Client: What chemical problem does this site on the GST N-terminal domain-containing protein from a BD1-7 clade bacterium pose?

Consultant: A binder must cover a greasy, leucine-rich helical surface while accommodating the arginines and lysines around it. Every structure and outcome here is computed, with no experiment to confirm it.

Client: The target is: MTAIRWFLAIVLKTLNFLTLPKPVQRTEEEKKAISAALANHSLYHLPGCPFCLKVRRQTHRLQLPIEERDIKANQVFLDELVQGGGRRMVPCLRIDEPNGETRWMYESGDIIAYLQQRFEPTS

The starting minibinder, our first incumbent, is: NEEEEEEEEEFEELVYRVTAEAVQLVLAELRRDGGNEPKGEEAFDFVAAVQDAVERVEEGEEPEDVKKEIESLFPHFLVRFRNA

The predicted pose of the binder on its target:
Amino acid sequence: MTAIRWFLAIVLKTLNFLTLPKPVQRTEEEKKAISAALANHSLYHLPGCPFCLKVRRQTHRLQLPIEERDIKANQVFLDELVQGGGRRMVPCLRIDEPNGETRWMYESGDIIAYLQQRFEPTS
Amino acid sequence: NEEEEEEEEEFEELVYRVTAEAVQLVLAELRRDGGNEPKGEEAFDFVAAVQDAVERVEEGEEPEDVKKEIESLFPHFLVRFRNA
Repeated sequence: MTAIRWFLAIVLKTLNFLTLPKPVQRTEEEKKAISAALANHSLYHLPGCPFCLKVRRQTHRLQLPIEERDIKANQVFLDELVQGGGRRMVPCLRIDEPNGETRWMYESGDIIAYLQQRFEPTS
Repeated sequence: NEEEEEEEEEFEELVYRVTAEAVQLVLAELRRDGGNEPKGEEAFDFVAAVQDAVERVEEGEEPEDVKKEIESLFPHFLVRFRNA
């Protein structure tokens, strides 16, 4: 099984590169507003995780500058995820609300739906 | 256990074949078009699901159960999956 997982990881990275969706068009004013709106968002991930890649493909397409926190690269990020979010699972979107509360959104599908609902260009 | 080893080997062969076919589809489309394409995104999602399936089988799920789930989610790849 180890060889097959290594093979699939390579294929997935290659397909991700070859099939990366084309970014939407945004004006500089839109980019500034989006950057400000996302300043309180963080994406906890592992770079090779398929579900994390699904989210990152959408943040790429939507041109969303979300801070990415690699939980393998920095133990502080893993500790934040487990202690704050309660689960050692990625992807997870963290949102620090103005009222001082923190939202922890697990599940790649929910994260993608949230980002699309909020940031998809209307026309 | 020879029966479990044979079943794993058959599942692994299937995984290599369907993954290679998904890659071939992407490469053929890139040669023709060179841009964004719906099949490329579905191929990525398919291979991601196959990787998840391999992990689930390693953790003890039955290969036949995970195969059926993938078939229901990715009908475009259904013919290749069934013929493997």

I wonder whether the binder mutation E41→R weakens binding.

Consultant: Yes, it is predicted to be weaker. In the binder's second helix, E41 grazes target P21 and R57. Arginine adds only a brush with target T19, and binder F44 loses target K54. Placing a positive charge near R57 may be the cost.

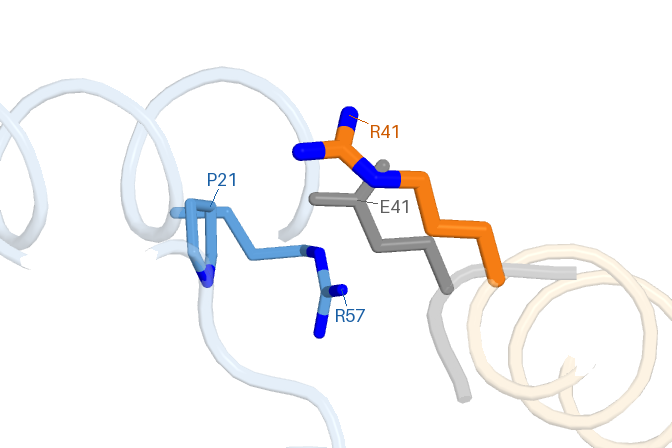
E41→R near target P21 and R57, with the old side chain gray, the new one orange and target residues blue. In every panel, a dashed line is a polar contact in that particular model; the discussion ignores those that don't recur across predictions.

Client: Describe the change in predicted affinity from V26→F.

Consultant: It falls. Both side chains, on the first helix, rest against target L15 and T19, but binder L30 now loses target L18. The ring may prop its neighbor away.

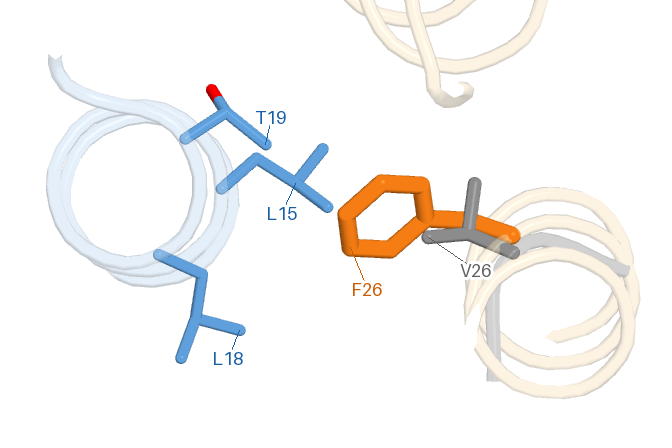
V26→F beside target L15, L18 and T19.

Client: Would A43→Q with F44→W make a stronger or weaker candidate?

Consultant: Much weaker, the predictions suggest, with no reliable bound arrangement. A43 only skims target L15, but F44 nestles among target L12, L15, N16, L53, K54 and R57. Tryptophan may overfill that space, though either mutation could be responsible.

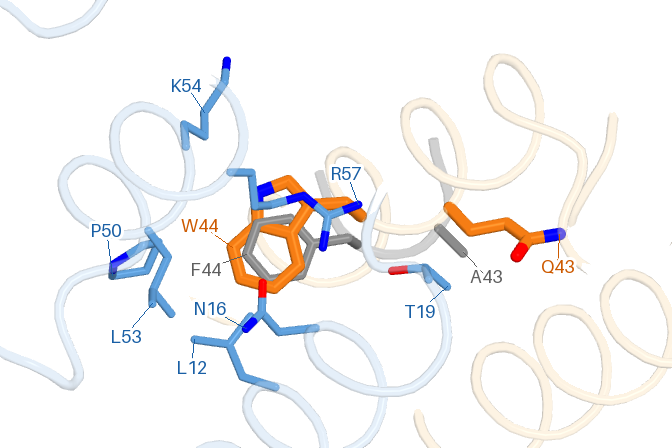
F44→W and A43→Q near target L12, N16, L53 and R57.

Client: Might V47→Y with V57→I weaken binding?

Consultant: Yes, greatly, in the prediction, and the binder's placement becomes uncertain. V47 sits against target V11, L12 and L15, while binder V57 has no consistent contact. Crowding by tyrosine is plausible, but this trial cannot separate the two.

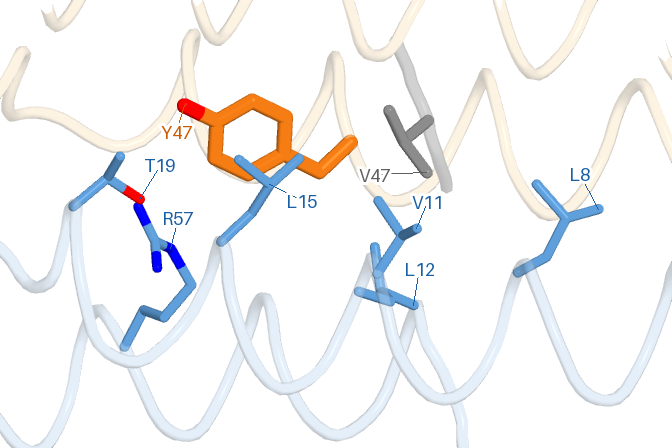
V47→Y beside target V11, L12 and L15.

Client: What does A48→N do to predicted affinity?

Consultant: It falls sharply, and no dependable complex emerges. A48, on the second helix, lightly touches target L12 and P50. Those nonpolar side chains offer an amide no hydrogen bonds, which may explain the loss.

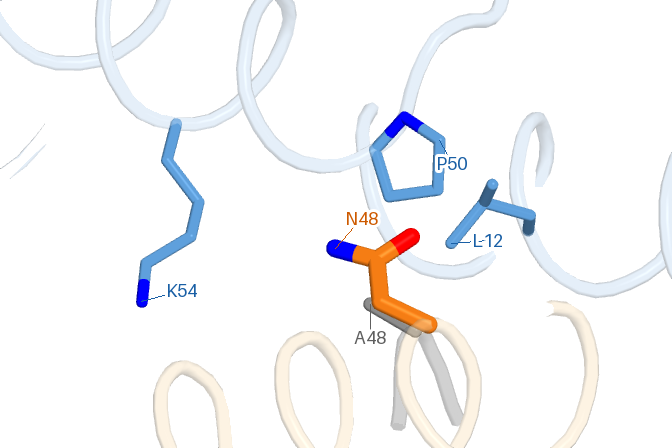
A48→N near target L12, P50 and K54.

Client: Would Y16→L, E55→W and E58→M together be stronger or weaker?

Consultant: Far weaker, as modelled, with no trustworthy placement. Y16 lies against target I4 and F7, and both glutamates form salt bridges with target R5. The ring and both charges go at once, so their shares are unknown.

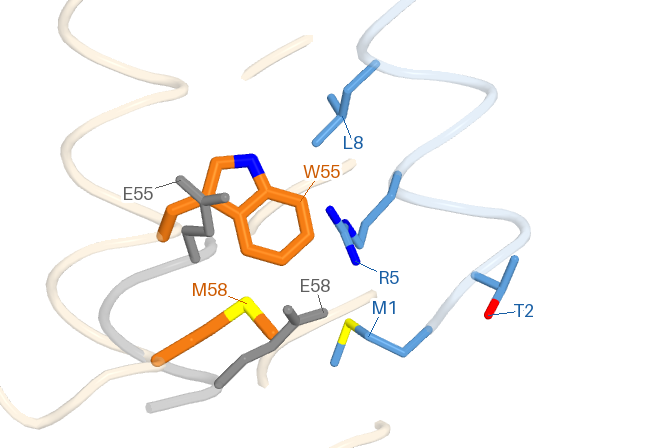
E58→M and E55→W near target M1, R5 and L8.

Client: Could you tell me whether E41→Q with E58→D weakens binding?

Consultant: Not weaker; much stronger, in fact, by prediction, and this becomes the incumbent. Q41 hydrogen-bonds to target R57, which glutamate only grazed. The shorter D58 keeps the salt bridge with target R5. Elsewhere, binder E8 reaches target M1, and binder E37 hydrogen-bonds to the backbone of target K22. The polar edges seem better matched, though neither mutation earns the credit alone.

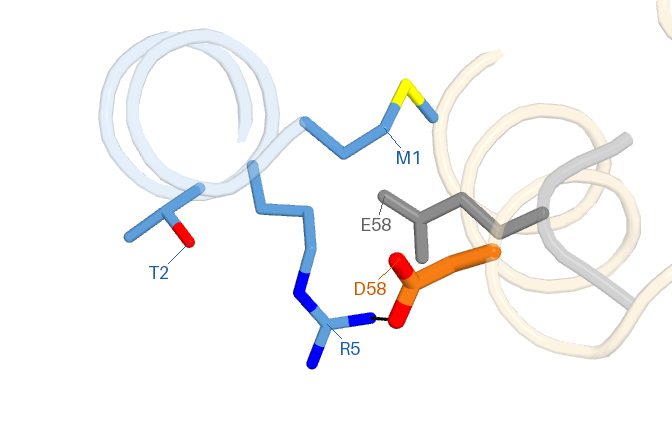
E58→D beside target M1, T2 and R5.

Client: Describe the change in predicted affinity from E21→H with Q51→M.

Consultant: It falls. Binder position 21 has no stable contact either way. M51 keeps glutamine's contacts with target L8 and P50 and adds L12, but binder E8 and V57 lose target M1, and E37 loses its packing against target K22. Those peripheral losses may outweigh the gain.

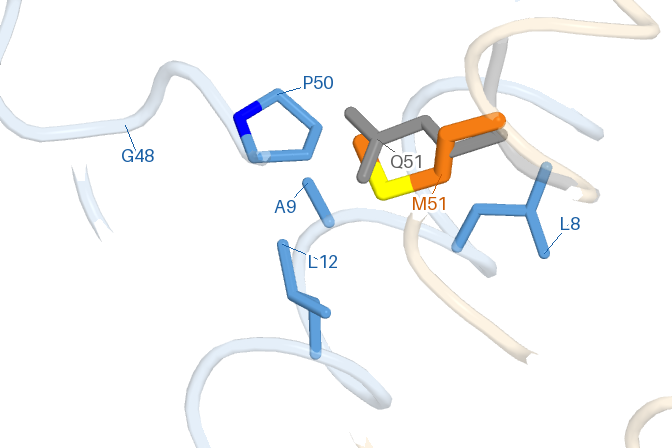
Q51→M among target L8, A9, L12 and P50.

Client: Would E12→V make a stronger or weaker candidate?

Consultant: Much weaker, the predictions say. On the first helix, E12 touches target M1 and I4, while valine reaches only I4. Binder E37 also loses target P21 and K22, hydrogen bond included. Glutamate's reach and polarity may anchor the target's N-terminus and steady the whole arrangement.

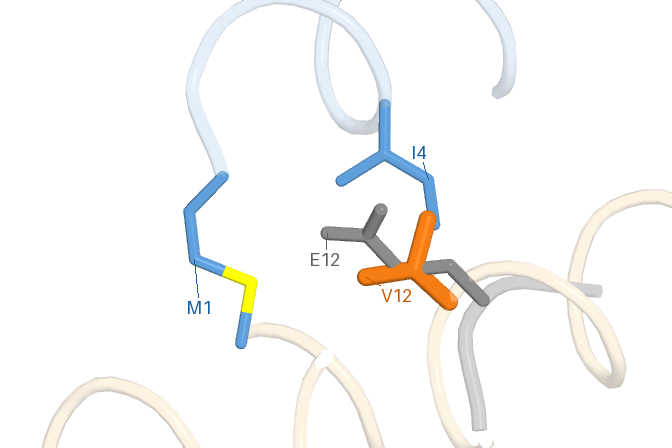
E12→V beside target M1 and I4.

Client: I wonder whether E37→Y with F44→N weakens binding.

Consultant: Yes, it is predicted to be far weaker, with no clear bound position. E37 holds the target loop at P21 and K22, and F44 fills the space between target L12 and L53. A small amide probably replaces that ring poorly, but the loop contact may matter too.

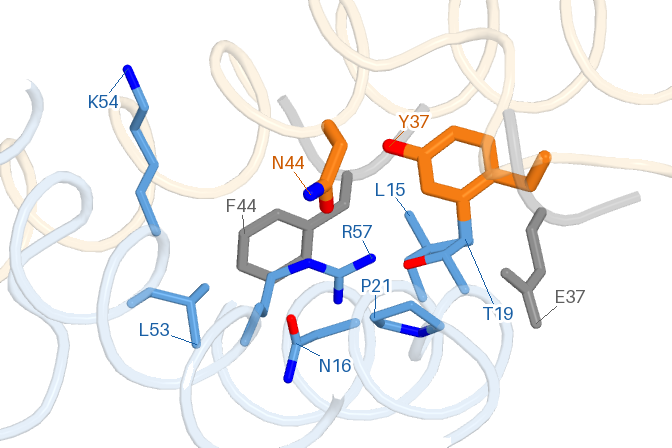
F44→N and E37→Y near target L15, P21, L53 and R57.

Client: How does predicted affinity respond to A48→V?

Consultant: It rises, and the incumbent now carries V48. Where alanine skimmed target L12 and P50, valine presses against P50, F51 and K54. Since the similarly sized asparagine fared badly, this spot seems to reward modest bulk that is nonpolar.

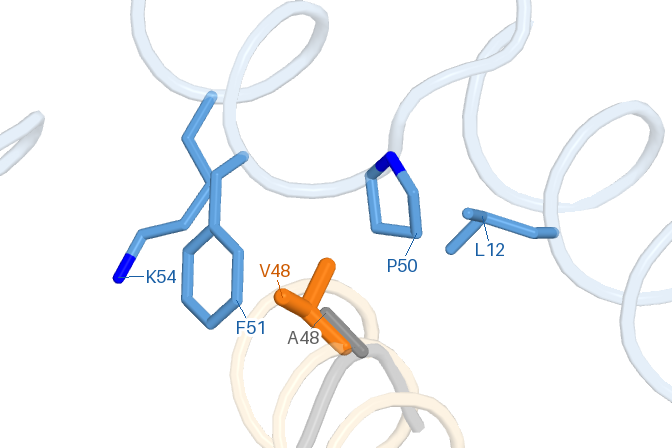
A48→V beside target P50, F51 and K54.

Client: Would Y16→M with F44→Y be stronger or weaker?

Consultant: Far weaker, as computed, with no settled complex. Methionine removes the ring lying against target I4 and F7, and tyrosine adds a hydroxyl to the ring enclosed by target L12, L15 and L53. Either could spoil a close fit.

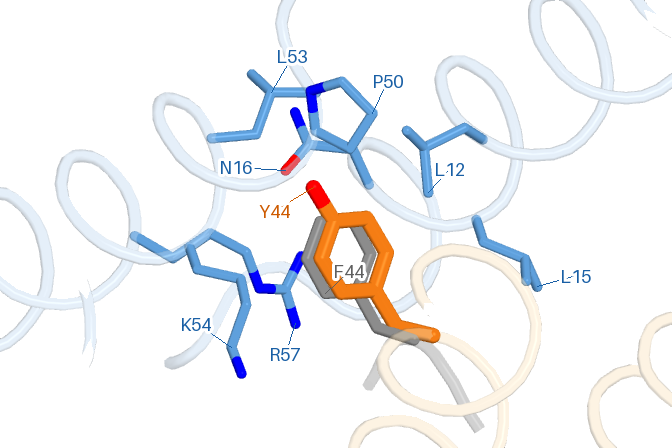
F44→Y among target L12, L15, L53 and R57.

Client: Does E8→D with V47→L weaken binding?

Consultant: Not weaker, just about equivalent in the prediction, so the incumbent stays. D8 lets go of target M1. L47 keeps target L15 but loses L12, which binder V48 picks up, perhaps compensating.

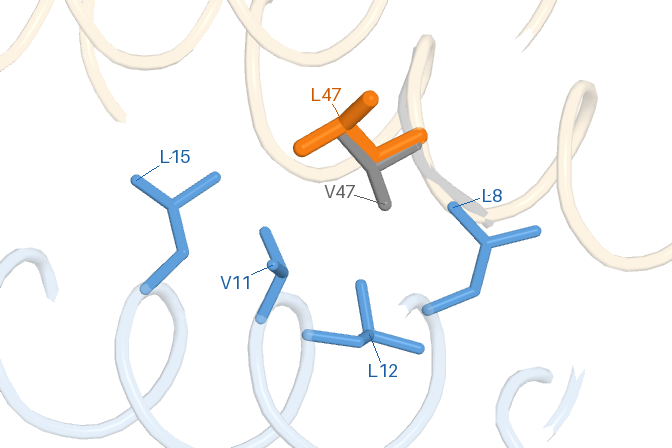
V47→L near target V11, L12 and L15.

Client: Describe the change in predicted affinity from A20→S, V26→A and Q51→M together.

Consultant: It rises, and the incumbent takes all three. S20 brushes target F7, where alanine had no regular contact. A26 only grazes target L15, giving up valine's packing there and on T19. M51 again adds target L12 to L8 and P50, and binder V47 gains target V11. Methionine suits that greasy patch chemically, but it also appeared in a losing trial, so the credit stays shared.

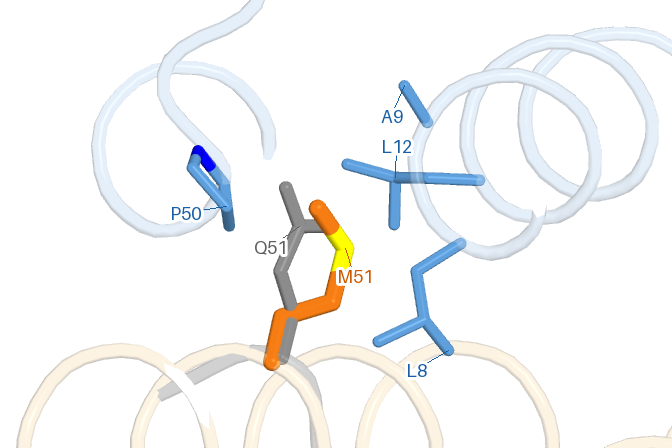
Q51→M beside target L8, L12 and P50.

Client: Would E9→R make a stronger or weaker candidate?

Consultant: Neither; it is predicted to be equivalent, and is not kept. This first-helix position has no steady target contact with either side chain, which probably explains why reversing its charge matters little.

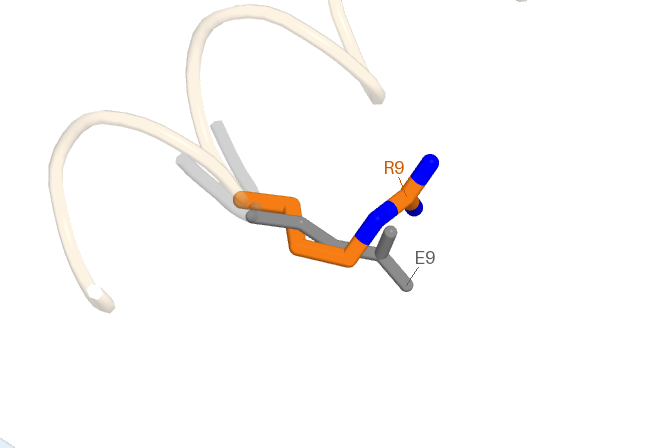
E9→R, with no target residue close enough to be drawn.

Client: Might Y16→K with D45→Y weaken binding?

Consultant: Yes, severely, by prediction, leaving the binder's position uncertain. Lysine puts a charge where tyrosine covered target I4 and F7, and tyrosine replaces an acid just touching target K54. Both look unfavorable, and neither is tested alone.

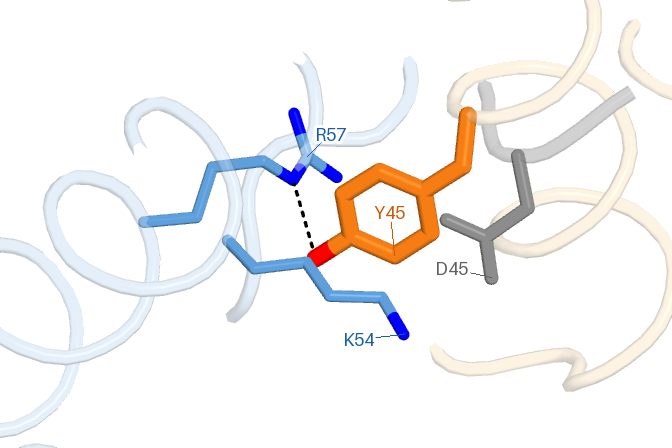
D45→Y near target K54 and R57.

Client: What happens to predicted affinity with E12→D, Q41→R and V50→P?

Consultant: It falls steeply, with no credible complex. Aspartate may be too short for E12's hydrogen bond to the backbone of target M1. Arginine replaces the hydrogen-bond partner of target R57 with a like charge. Proline, where V50 meets target L8, may distort the second helix. Any could contribute.

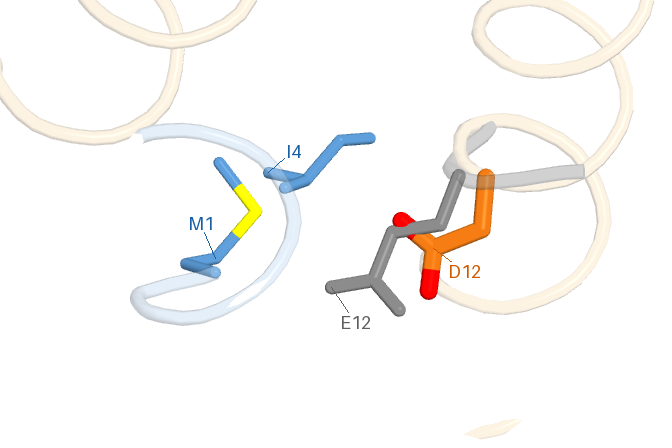
E12→D beside target M1 and I4.

Client: Which design is best overall?

Consultant: The incumbent carrying A20→S, V26→A, E41→Q, A48→V, Q51→M and E58→D. It is predicted to bind far better than the start, with a confidently modelled interface.

Its sequence is: NEEEEEEEEEFEELVYRVTSEAVQLALAELRRDGGNEPKGQEAFDFVVAVMDAVERVDEGEEPEDVKKEIESLFPHFLVRFRNA

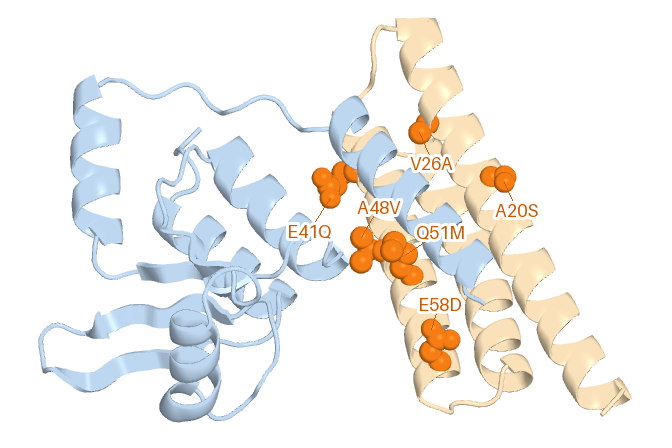
The final complex, with the target pale blue, the binder pale orange and side chains that differ from the start as orange spheres.

Client: What does this target want from a binder?

Consultant: The predictions favor a fitted, mostly nonpolar center. Binder V15, Y16 and T19 cover the target stretch from I4 to V11, while F44, V47, V48 and M51 meet the surface around target L12, L15, P50 and F51. Keep phenylalanine at 44 and tyrosine at 16, although their replacements always came with other mutations. Positions 47 and 48 suit compact aliphatic side chains, and valine at 48 is the only gain isolated to one mutation.

At the edges, the predictions favor polar partners: binder E12 for the target backbone at M1, E37 for the backbone at K22, Q41 for R57 and D58 for R5. They disfavor phenylalanine at binder position 26, arginine at 41, asparagine at 48 and valine at 12.